Designing a minibinder against a Rhizobium/Agrobacterium peptidase S24/S26A/S26B/S26C domain-containing protein

This site mixes greasy side chains with charged ones and exposed backbone, so a binder must cover nonpolar surface without stranding polar groups. The target is a peptidase S24/S26A/S26B/S26C domain-containing protein from the Rhizobium/Agrobacterium group, and the binder has 66 residues. All structures and binding effects here are computed, not measured.

Target sequence: MTNLFPVPSTDKVFSNRFRIHPVEGDHMEPGLSERRDYVLLMPVQTYCCEGIYLFDLVPGGRGTLLRVQNILGGKVLLKSDNPAYSTERIMTRAEFEEVVLAYVVADIKVRDVMVLQQLCQDS

Starting binder: SPSRLDRYFEEMRRRYGGTEIPQSEHELADGRVVDDAQLAREDPAAARAHFLRAVVRIVVASERAR

The two are predicted to dock like this:
């Protein structure tokens, strides 16, 4: 697949294949539910637009989904949608690039897993 | 870095099975064989249907791994 977003800087190389991942964690509730929702991820190495991104903030390979807003001074604000969390993090673009994994292109809400499983029975 | 990104998504593949949207070739009614990008340009409805089937298969595999 051709890259649909701006090319990252020349000092970074990444695979731009899209992935489907389950939502892990509850930082983006109620909009993204940990138990039933999936996200379509586009791997990125830079900030490209406001939206939801996946970050490598916890050692051990689990990602954190957070909303990102552009703010003054060439910085970004990372925050949870879930009101149970009050933490907000301000990062420079360089700091963002060190921890970002992917941009969320779409969310996928599964309402009936049994029907989906039946559609896949012949494989 | 590329190694960090590659390591993360390799672990996710191991944990949940094949999470990448696979690249495919498609035969059009006129006999031409095209890739996903070309299919999206020439037959967007077929491209959407193929994409949704891939999503369903990945979601089901991930549910079974949970």
């Amino acid at each position: 697949m051709t890259n649909l977003f701006p090319v990252p800087s020349t000092d970074k190389v990444f695979s731009n294949r899209f992935r489907i991942h389950p939502v892990e964690g509850d930082h983006m509730e109620p909009g993204l539910s940990e138990r039933r929702d999936y996200v379509l991820l586009m791997p990125v190495q830079t900030y490209c637009c406001e939206g939801i991104y996946l970050f490598d903030l916890v050692p051990g390979g689990r990602g954190t989904l957070l909303r990102v807003q552009n703010i003054l001074g060439g910085k970004v604000l990372l925050k949870s949608d879930n009101p149970a969390y009050s933490t907000e993090r301000i990062m420079t673009r360089a700091e963002f690039e060190e921890v970002v994994l992917a941009y969320v292109v779409a969310d996928i809400k599964v309402r009936d897993v049994m029907v989906l499983q039946q559609l896949c029975q012949d494989s | 870095s590329p190694s960090r990104l590659d390591r993360y998504f390799e672990e996710m593949r191991r944990r949940y099975g094949g999470t990448e949207i696979p690249q495919s070739e498609h035969e059009l009614a006129d006999g031409r064989v095209v890739d996903d990008a070309q299919l999206a340009r020439e037959d967007p409805a077929a491209a959407r249907a193929h994409f949704l089937r891939a999503v369903v298969r990945i979601v089901v595999a991930s549910e079974r791994a949970r």

Each candidate is made from, and compared with, the best design so far, called the template. Substitutions are always in the binder, and target residues are marked as such.

1. What follows from Ser1 to Phe, Glu20 to Trp, Val59 to Tyr and Ser62 to Phe? Ser1 has no steady contact, loop residue Glu20 pairs with target Arg17 and Arg19, and the other two, in helix 3, rest on target Tyr38. Result: The candidate ranks lower, with no reliable pose. Lost salt bridges or aromatic crowding could be responsible.

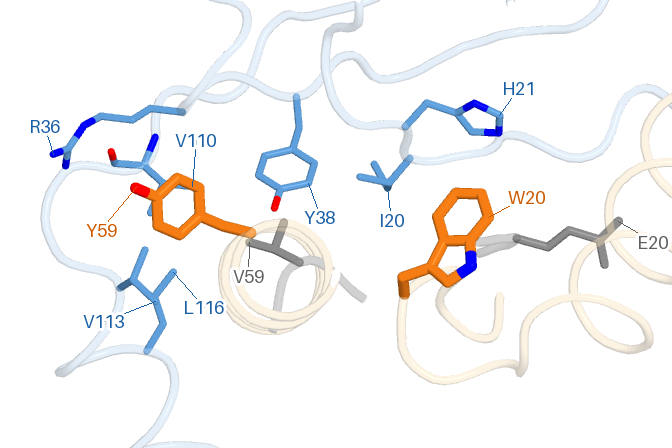
Val59 to Tyr and Glu20 to Trp overlaid on the template pose near target Ile20, His21 and Tyr38, with old side chains gray, new ones orange and target residues blue. Here and below, any dashes link polar atoms that lie close in one sampled model; the text goes by what most predictions agree on, which may be fewer bonds.

2. How do Asp6 to Ser, Phe9 to Arg, Val60 to Ile and Arg66 to Lys fare? In helix 1, Asp6 grazes target Ser15 and Phe9 lies against target Arg19, His21, Leu41 and Pro43. Val60 meets target Leu116, Gln117 and Cys120, while Arg66 hydrogen-bonds to the target's Arg35 backbone. Result: The set is predicted to be neutral. Ile60 and Lys66 preserve their contacts, and Ser6 has none. The pose shifts, and Arg9 takes over Arg4's bonds to the backbone of target Glu97 and Val100, perhaps offsetting the lost packing.

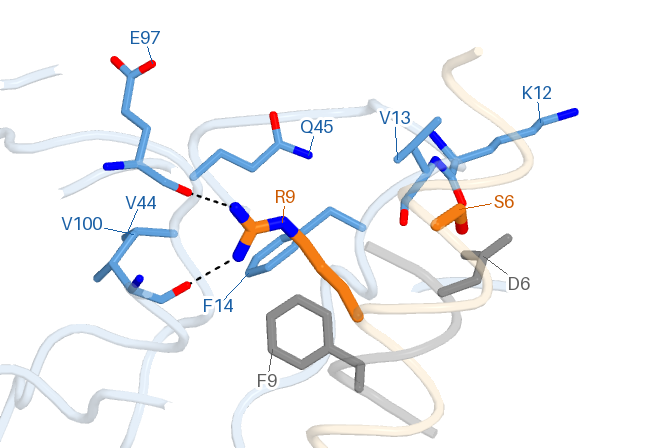
Phe9 to Arg and Asp6 to Ser, overlaid on the new pose near target Phe14, Glu97 and Val100.

3. What about Leu5 to Ala and Tyr8 to Phe, both in helix 1? Leu5 touches target Phe14, Gln45 and Leu101, and Tyr8 touches target Leu54, Gly63 and Leu101. Result: This candidate ranks higher and becomes the template. Ala5 only brushes target Leu101, while Phe8 keeps the ring's contacts and adds target Arg62. Shedding a hydroxyl may suit this largely nonpolar patch, though either substitution could explain the gain.

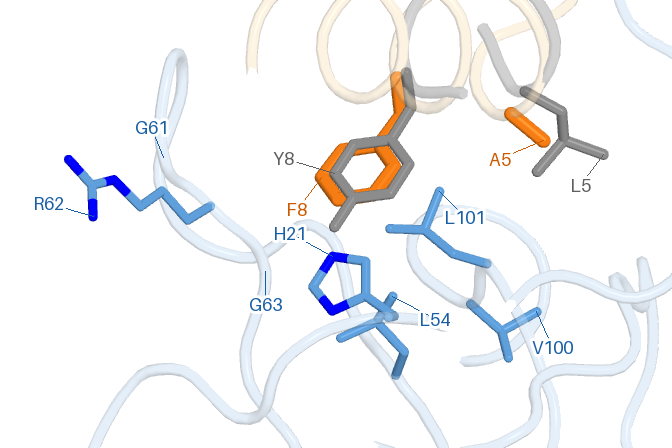
Tyr8 to Phe and Leu5 to Ala beside target Leu54, Arg62, Gly63 and Leu101.

4. Do Asp6 to Glu and Gln23 to Ser matter? Asp6 now leans on target Phe14, and loop residue Gln23 on target Arg17. Result: The ranking is essentially unchanged. Glu6 keeps the same neighbour and Ser23 hydrogen-bonds to target Arg17, apparently an even trade.

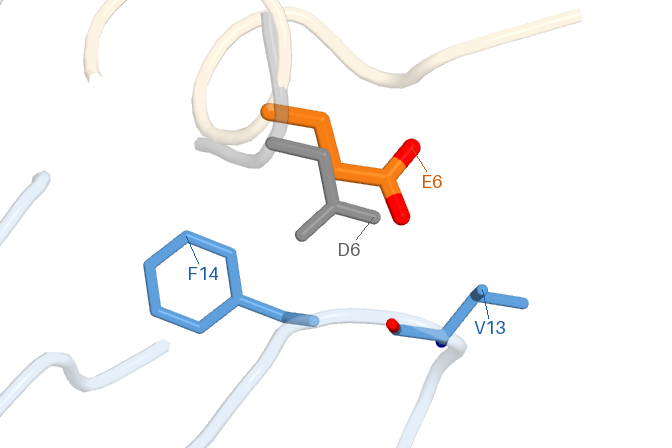
Asp6 to Glu beside target Val13 and Phe14.

5. What happens with Arg4 to Ser, Met12 to Leu, Pro22 to Tyr and Ile58 to Leu? Arg4 forms a salt bridge with target Asp56 and bonds to the target's Glu98 backbone. Met12 touches target His21, Pro22 skims target Arg17, and Ile58 sits on target Ile20. Result: The combination is predicted to be deleterious, and its placement is uncertain. Losing Arg4's charge and reach is a plausible cause, but it is not tested alone.

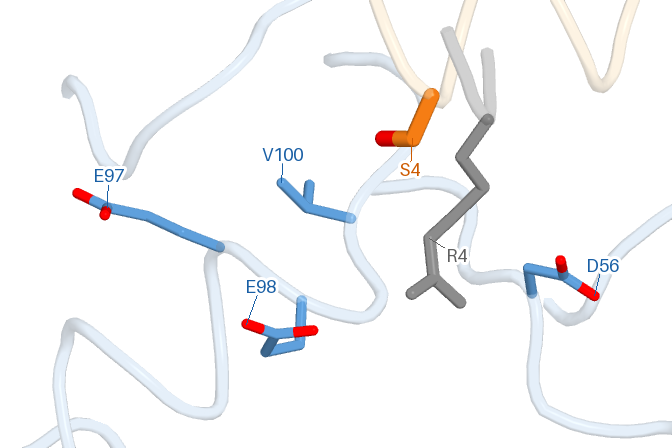
Arg4 to Ser near target Asp56, Glu97 and Glu98.

6. How does the binder respond to Ala40 to His and Val59 to Trp? Ala40, in helix 2, hardly reaches target Thr2, and Val59 contacts target Tyr38. Result: It is a poorer predicted binder, lacking a dependable pose. Together with candidate 1, this suggests too little room for a large ring at position 59.

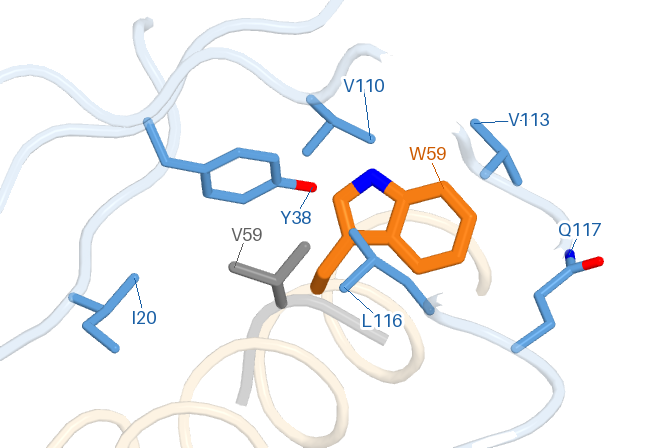
Val59 to Trp among target Ile20, Tyr38, Val110 and Leu116.

7. What do Thr19 to Ser and Arg48 to Leu do? Thr19 pairs backbone to backbone with target Ile20, while Arg48 in helix 3 has no lasting partner. Result: They are predicted to be harmless but bring no gain. The pose shifts, yet Ser19 keeps the pairing, which needs no particular side chain. Leu48 stays out of contact.

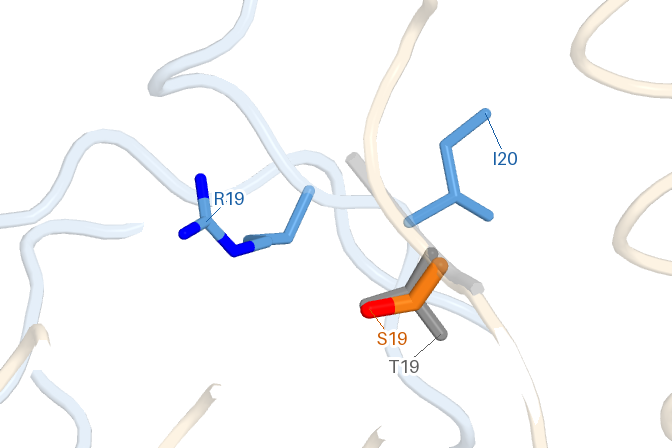
Thr19 to Ser beside target Arg19 and Ile20.

8. How do Gln23 to Asp and Val59 to Ile compare with the template? The old residues contact target Arg17 and Tyr38, respectively. Result: The candidate ranks about level. Asp23 adds a salt bridge to target Arg17 and Ile59 also reaches target Val110, so new contacts do not guarantee progress. An extra methyl group evidently fits at position 59.

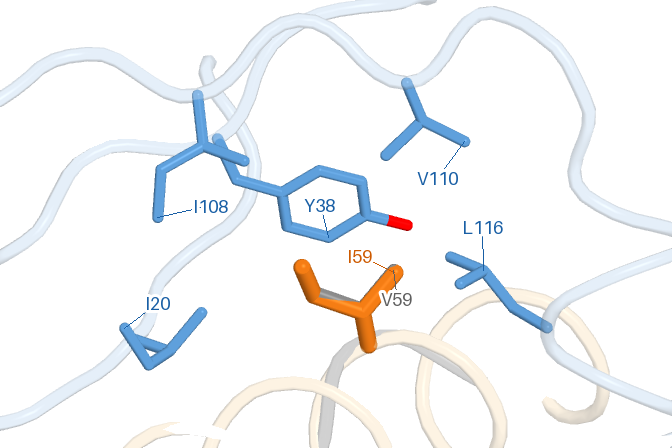
Val59 to Ile near target Tyr38 and Val110.

9. What comes of Phe9 to Leu and Glu20 to Gln? Phe9 nestles against target Arg19, Pro43 and Leu101. Glu20 bonds to target Ser15 and lies along target Arg17 and Arg19. Result: The pair is predicted to be harmful, and no trustworthy pose emerges. Since candidate 2 tolerates losing the Phe9 ring, suspicion falls somewhat more on removing the acid beside the target's arginines.

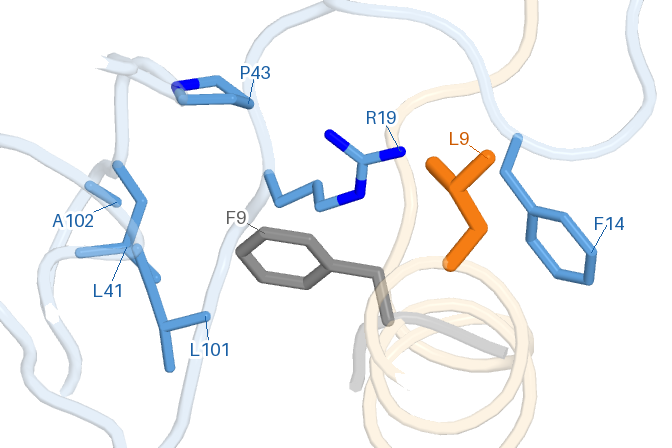
Phe9 to Leu overlaid on the template pose near target Arg19, Pro43 and Leu101.

10. Is there an effect from Glu10 to Arg and Gln23 to Met? Glu10 in helix 1 touches target Phe14, and Gln23 touches target Arg17. Result: The predicted effect is neutral. Arg10 loses its contact and Met23 retains its own, suggesting that neither original side chain is essential.

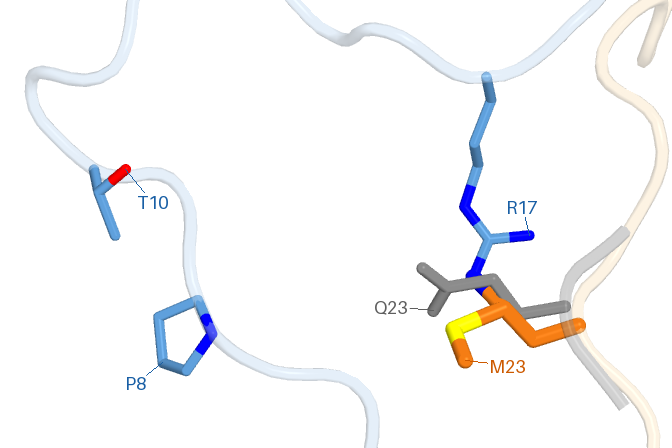
Gln23 to Met near target Pro8, Thr10 and Arg17.

11. What about Glu63 to Asp and Arg64 to Leu, late in helix 3? Glu63 hydrogen-bonds to target Tyr38 and contacts target Val113, while Arg64 grazes target Gln121. Result: The candidate ranks much like the template. Asp63 still meets target Val113 and has a backbone-mediated bond with target Tyr38, so a shorter acid seems adequate. Leu64 remains peripheral.

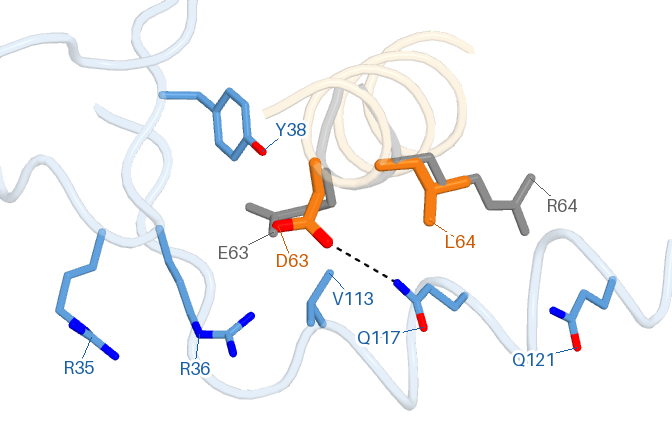
Glu63 to Asp and Arg64 to Leu near target Tyr38, Val113, Gln117 and Gln121.

12. How do Asp6 to Ile and Met12 to Gln perform? These helix 1 residues rest on target Phe14 and His21, respectively. Result: The pair is predicted to be beneficial and is carried forward. Ile6 spreads across target Lys12, Val13 and Phe14, Gln12 stays on target His21, and Arg4 gains a salt bridge to target Glu98. A nonpolar side chain plausibly suits this loop better than Asp, Ser or Glu, though Gln12 may contribute.

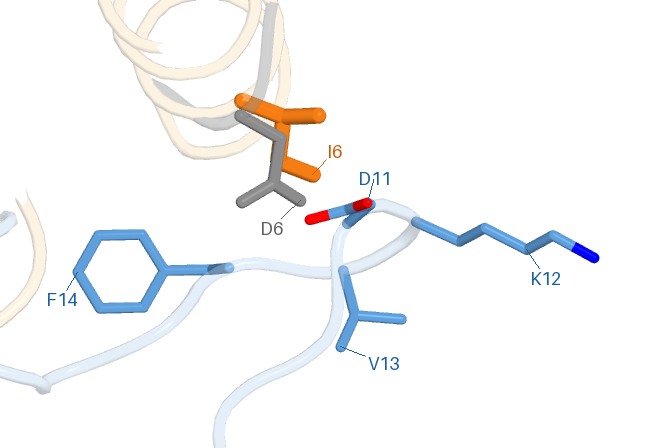
Asp6 to Ile beside target Lys12, Val13 and Phe14.

13. What follows from Glu20 to Gln and His50 to Tyr? Glu20 contacts target Arg17 and forms a salt bridge with target Arg19, whereas His50 in helix 3 has no stable contact. Result: This candidate ranks lower. Gln20 retains only packing on target Arg19, and Arg4 loses its bonds to target Glu98. With Tyr50 out of contact, the missing negative charge is the likelier cause.

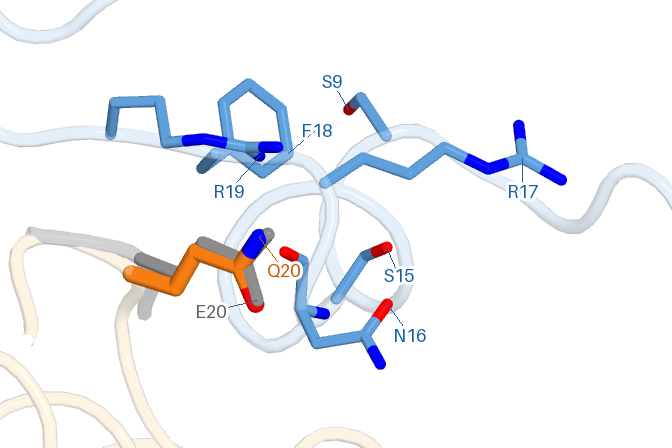
Glu20 to Gln near target Ser15, Arg17 and Arg19.

14. What do Ala5 to Gly and Ser24 to Ala bring? Ala5 touches target Phe14, and loop residue Ser24 has no regular partner. Result: The change is predicted to be deleterious. Gly5 scarcely reaches target Phe14 and Leu101, and Ala24 makes no steady contact. Glycine probably costs both packing and helix stability.

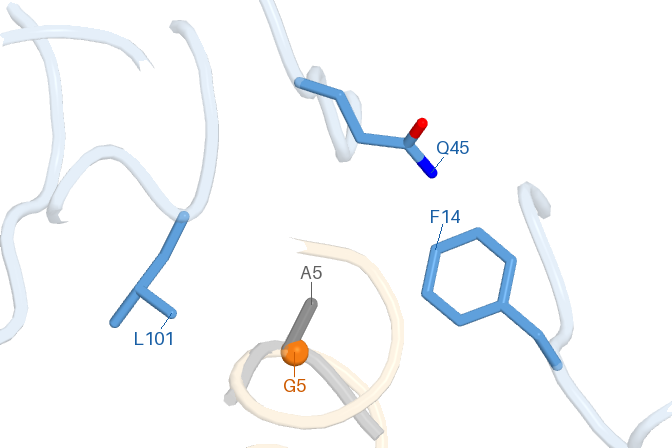
Ala5 to Gly near target Phe14, Gln45 and Leu101.

15. How do Pro22 to Ile, Gln23 to Glu, Ala29 to Pro and Ser62 to Met fare? Pro22 brushes target Arg17, Gln23 bonds to it, Ala29 sits in a loop without contacts, and Ser62 touches target Tyr38. Result: A better predicted binder emerges and becomes the template. Ile22 lies against target Arg17, while Glu23 and Pro29 have no steady partners. Met62 spans target Ile20, Pro22 and Tyr38. Its flexible chain may fit where candidate 1's rigid Phe might not, although neither is tested alone.

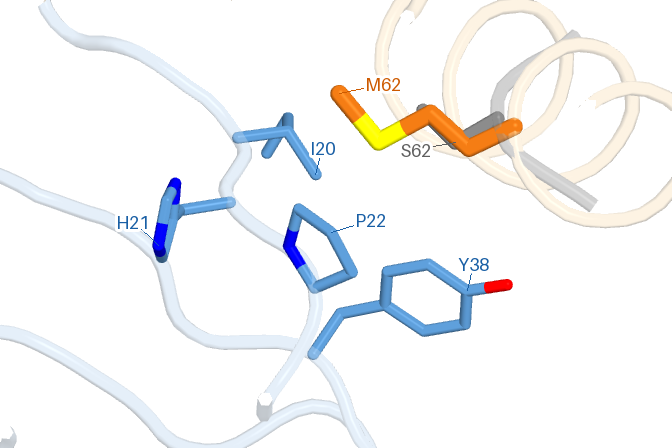
Ser62 to Met beside target Ile20, Pro22 and Tyr38.

16. What happens with Glu63 to Arg and Arg66 to Asn? Glu63 pairs with target Arg36 and bonds to target Tyr38. Arg66, at the chain's end, contacts target Pro22 and Tyr38 and bonds to the backbone of target Val23, Glu34 and Arg35. Result: The candidate ranks lower. Arg63 bonds to target Tyr38 and the Arg35 backbone but loses the salt bridge, and Asn66 disengages. Charge reversal and shortened reach may both count.

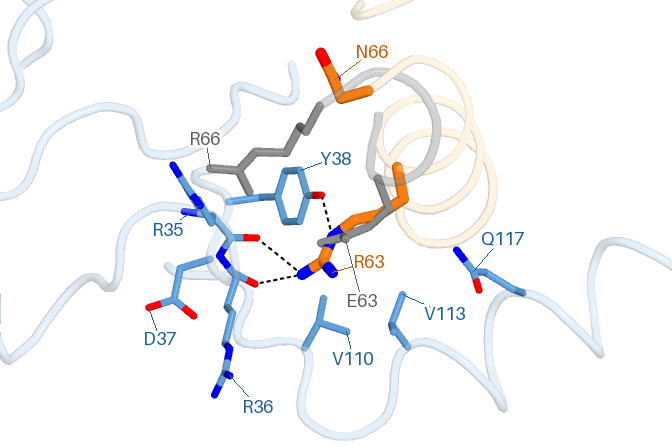
Glu63 to Arg and Arg66 to Asn near target Arg35, Arg36 and Tyr38.

17. What about Thr19 to Ile and Phe51 to Ile? Thr19 pairs with the backbone of target Ile20, and Phe51 in helix 3 lies on target Leu40. Result: The pair is predicted to be helpful and is kept. Neither isoleucine holds a steady contact, so direct packing does not explain the gain. Elsewhere, Arg15 gains a salt bridge to target Glu24 and Arg4 a bond to the target's Asp56 backbone.

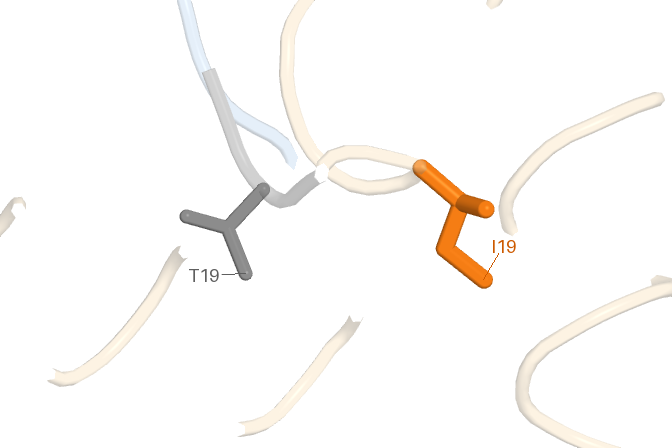
Thr19 to Ile overlaid on the new pose, with no target residue near enough to draw.

18. How do Glu23 to Arg and Arg66 to Phe perform? Glu23 now forms a salt bridge with target Arg17, and Arg66 bonds to the target's Arg35 backbone. Result: The candidate is a poorer predicted binder. Both new residues lose contact, probably because Arg23 faces a like charge and the Phe66 ring cannot donate a hydrogen bond.

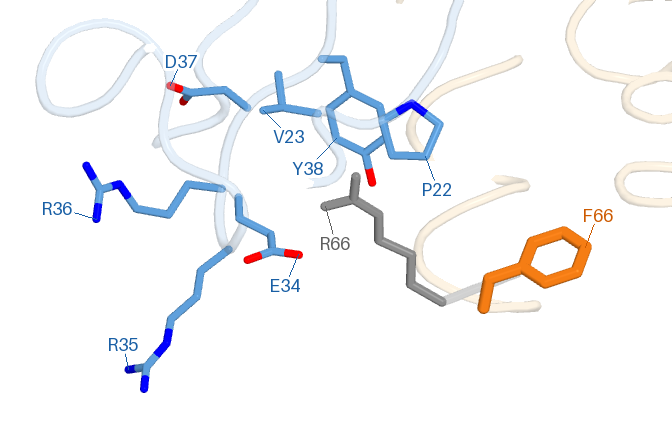
Arg66 to Phe near target Glu34, Arg35 and Tyr38.

The best design is candidate 17, which also carries the substitutions of candidates 3, 12 and 15. It ranks far higher than the start, with a confidently predicted interface.

Final binder: SPSRAIRFFEEQRRRYGGIEIIESEHELPDGRVVDDAQLAREDPAAARAHILRAVVRIVVAMERAR

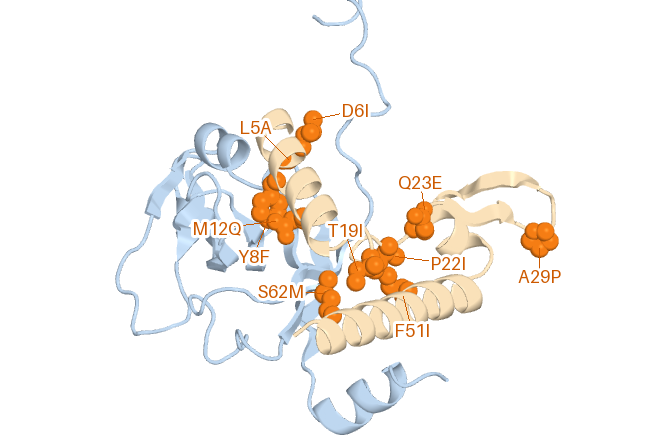
The final complex, with the target pale blue, the binder pale orange and side chains that differ from the start as orange spheres.

What does this target want? With the caveat that substitutions come in groups, the predictions favor nonpolar packing bordered by complementary charges. In helix 1, Ala5 and Ile6 cover target Phe14, Phe8 and Phe9 flank target Leu101, and Arg4 pairs with target Asp56 and Glu98. In the loop, acids at 20 and 23 face target Arg19 and Arg17, while the backbones of binder residues 20 and 22 bond to target Ile20 and Phe18. In helix 3, aliphatic side chains at 55, 58, 59 and 62 cover target Ile20 and Tyr38, and Val60 meets target Leu116 and Cys120. An acid at 63 engages target Tyr38, and a long basic residue at 66 reaches the target's Arg35 backbone.

The predictions disfavor large rings at 59, glycine at 5, arginine at 23 or 63, and giving up the charge at 4, 20 or 66.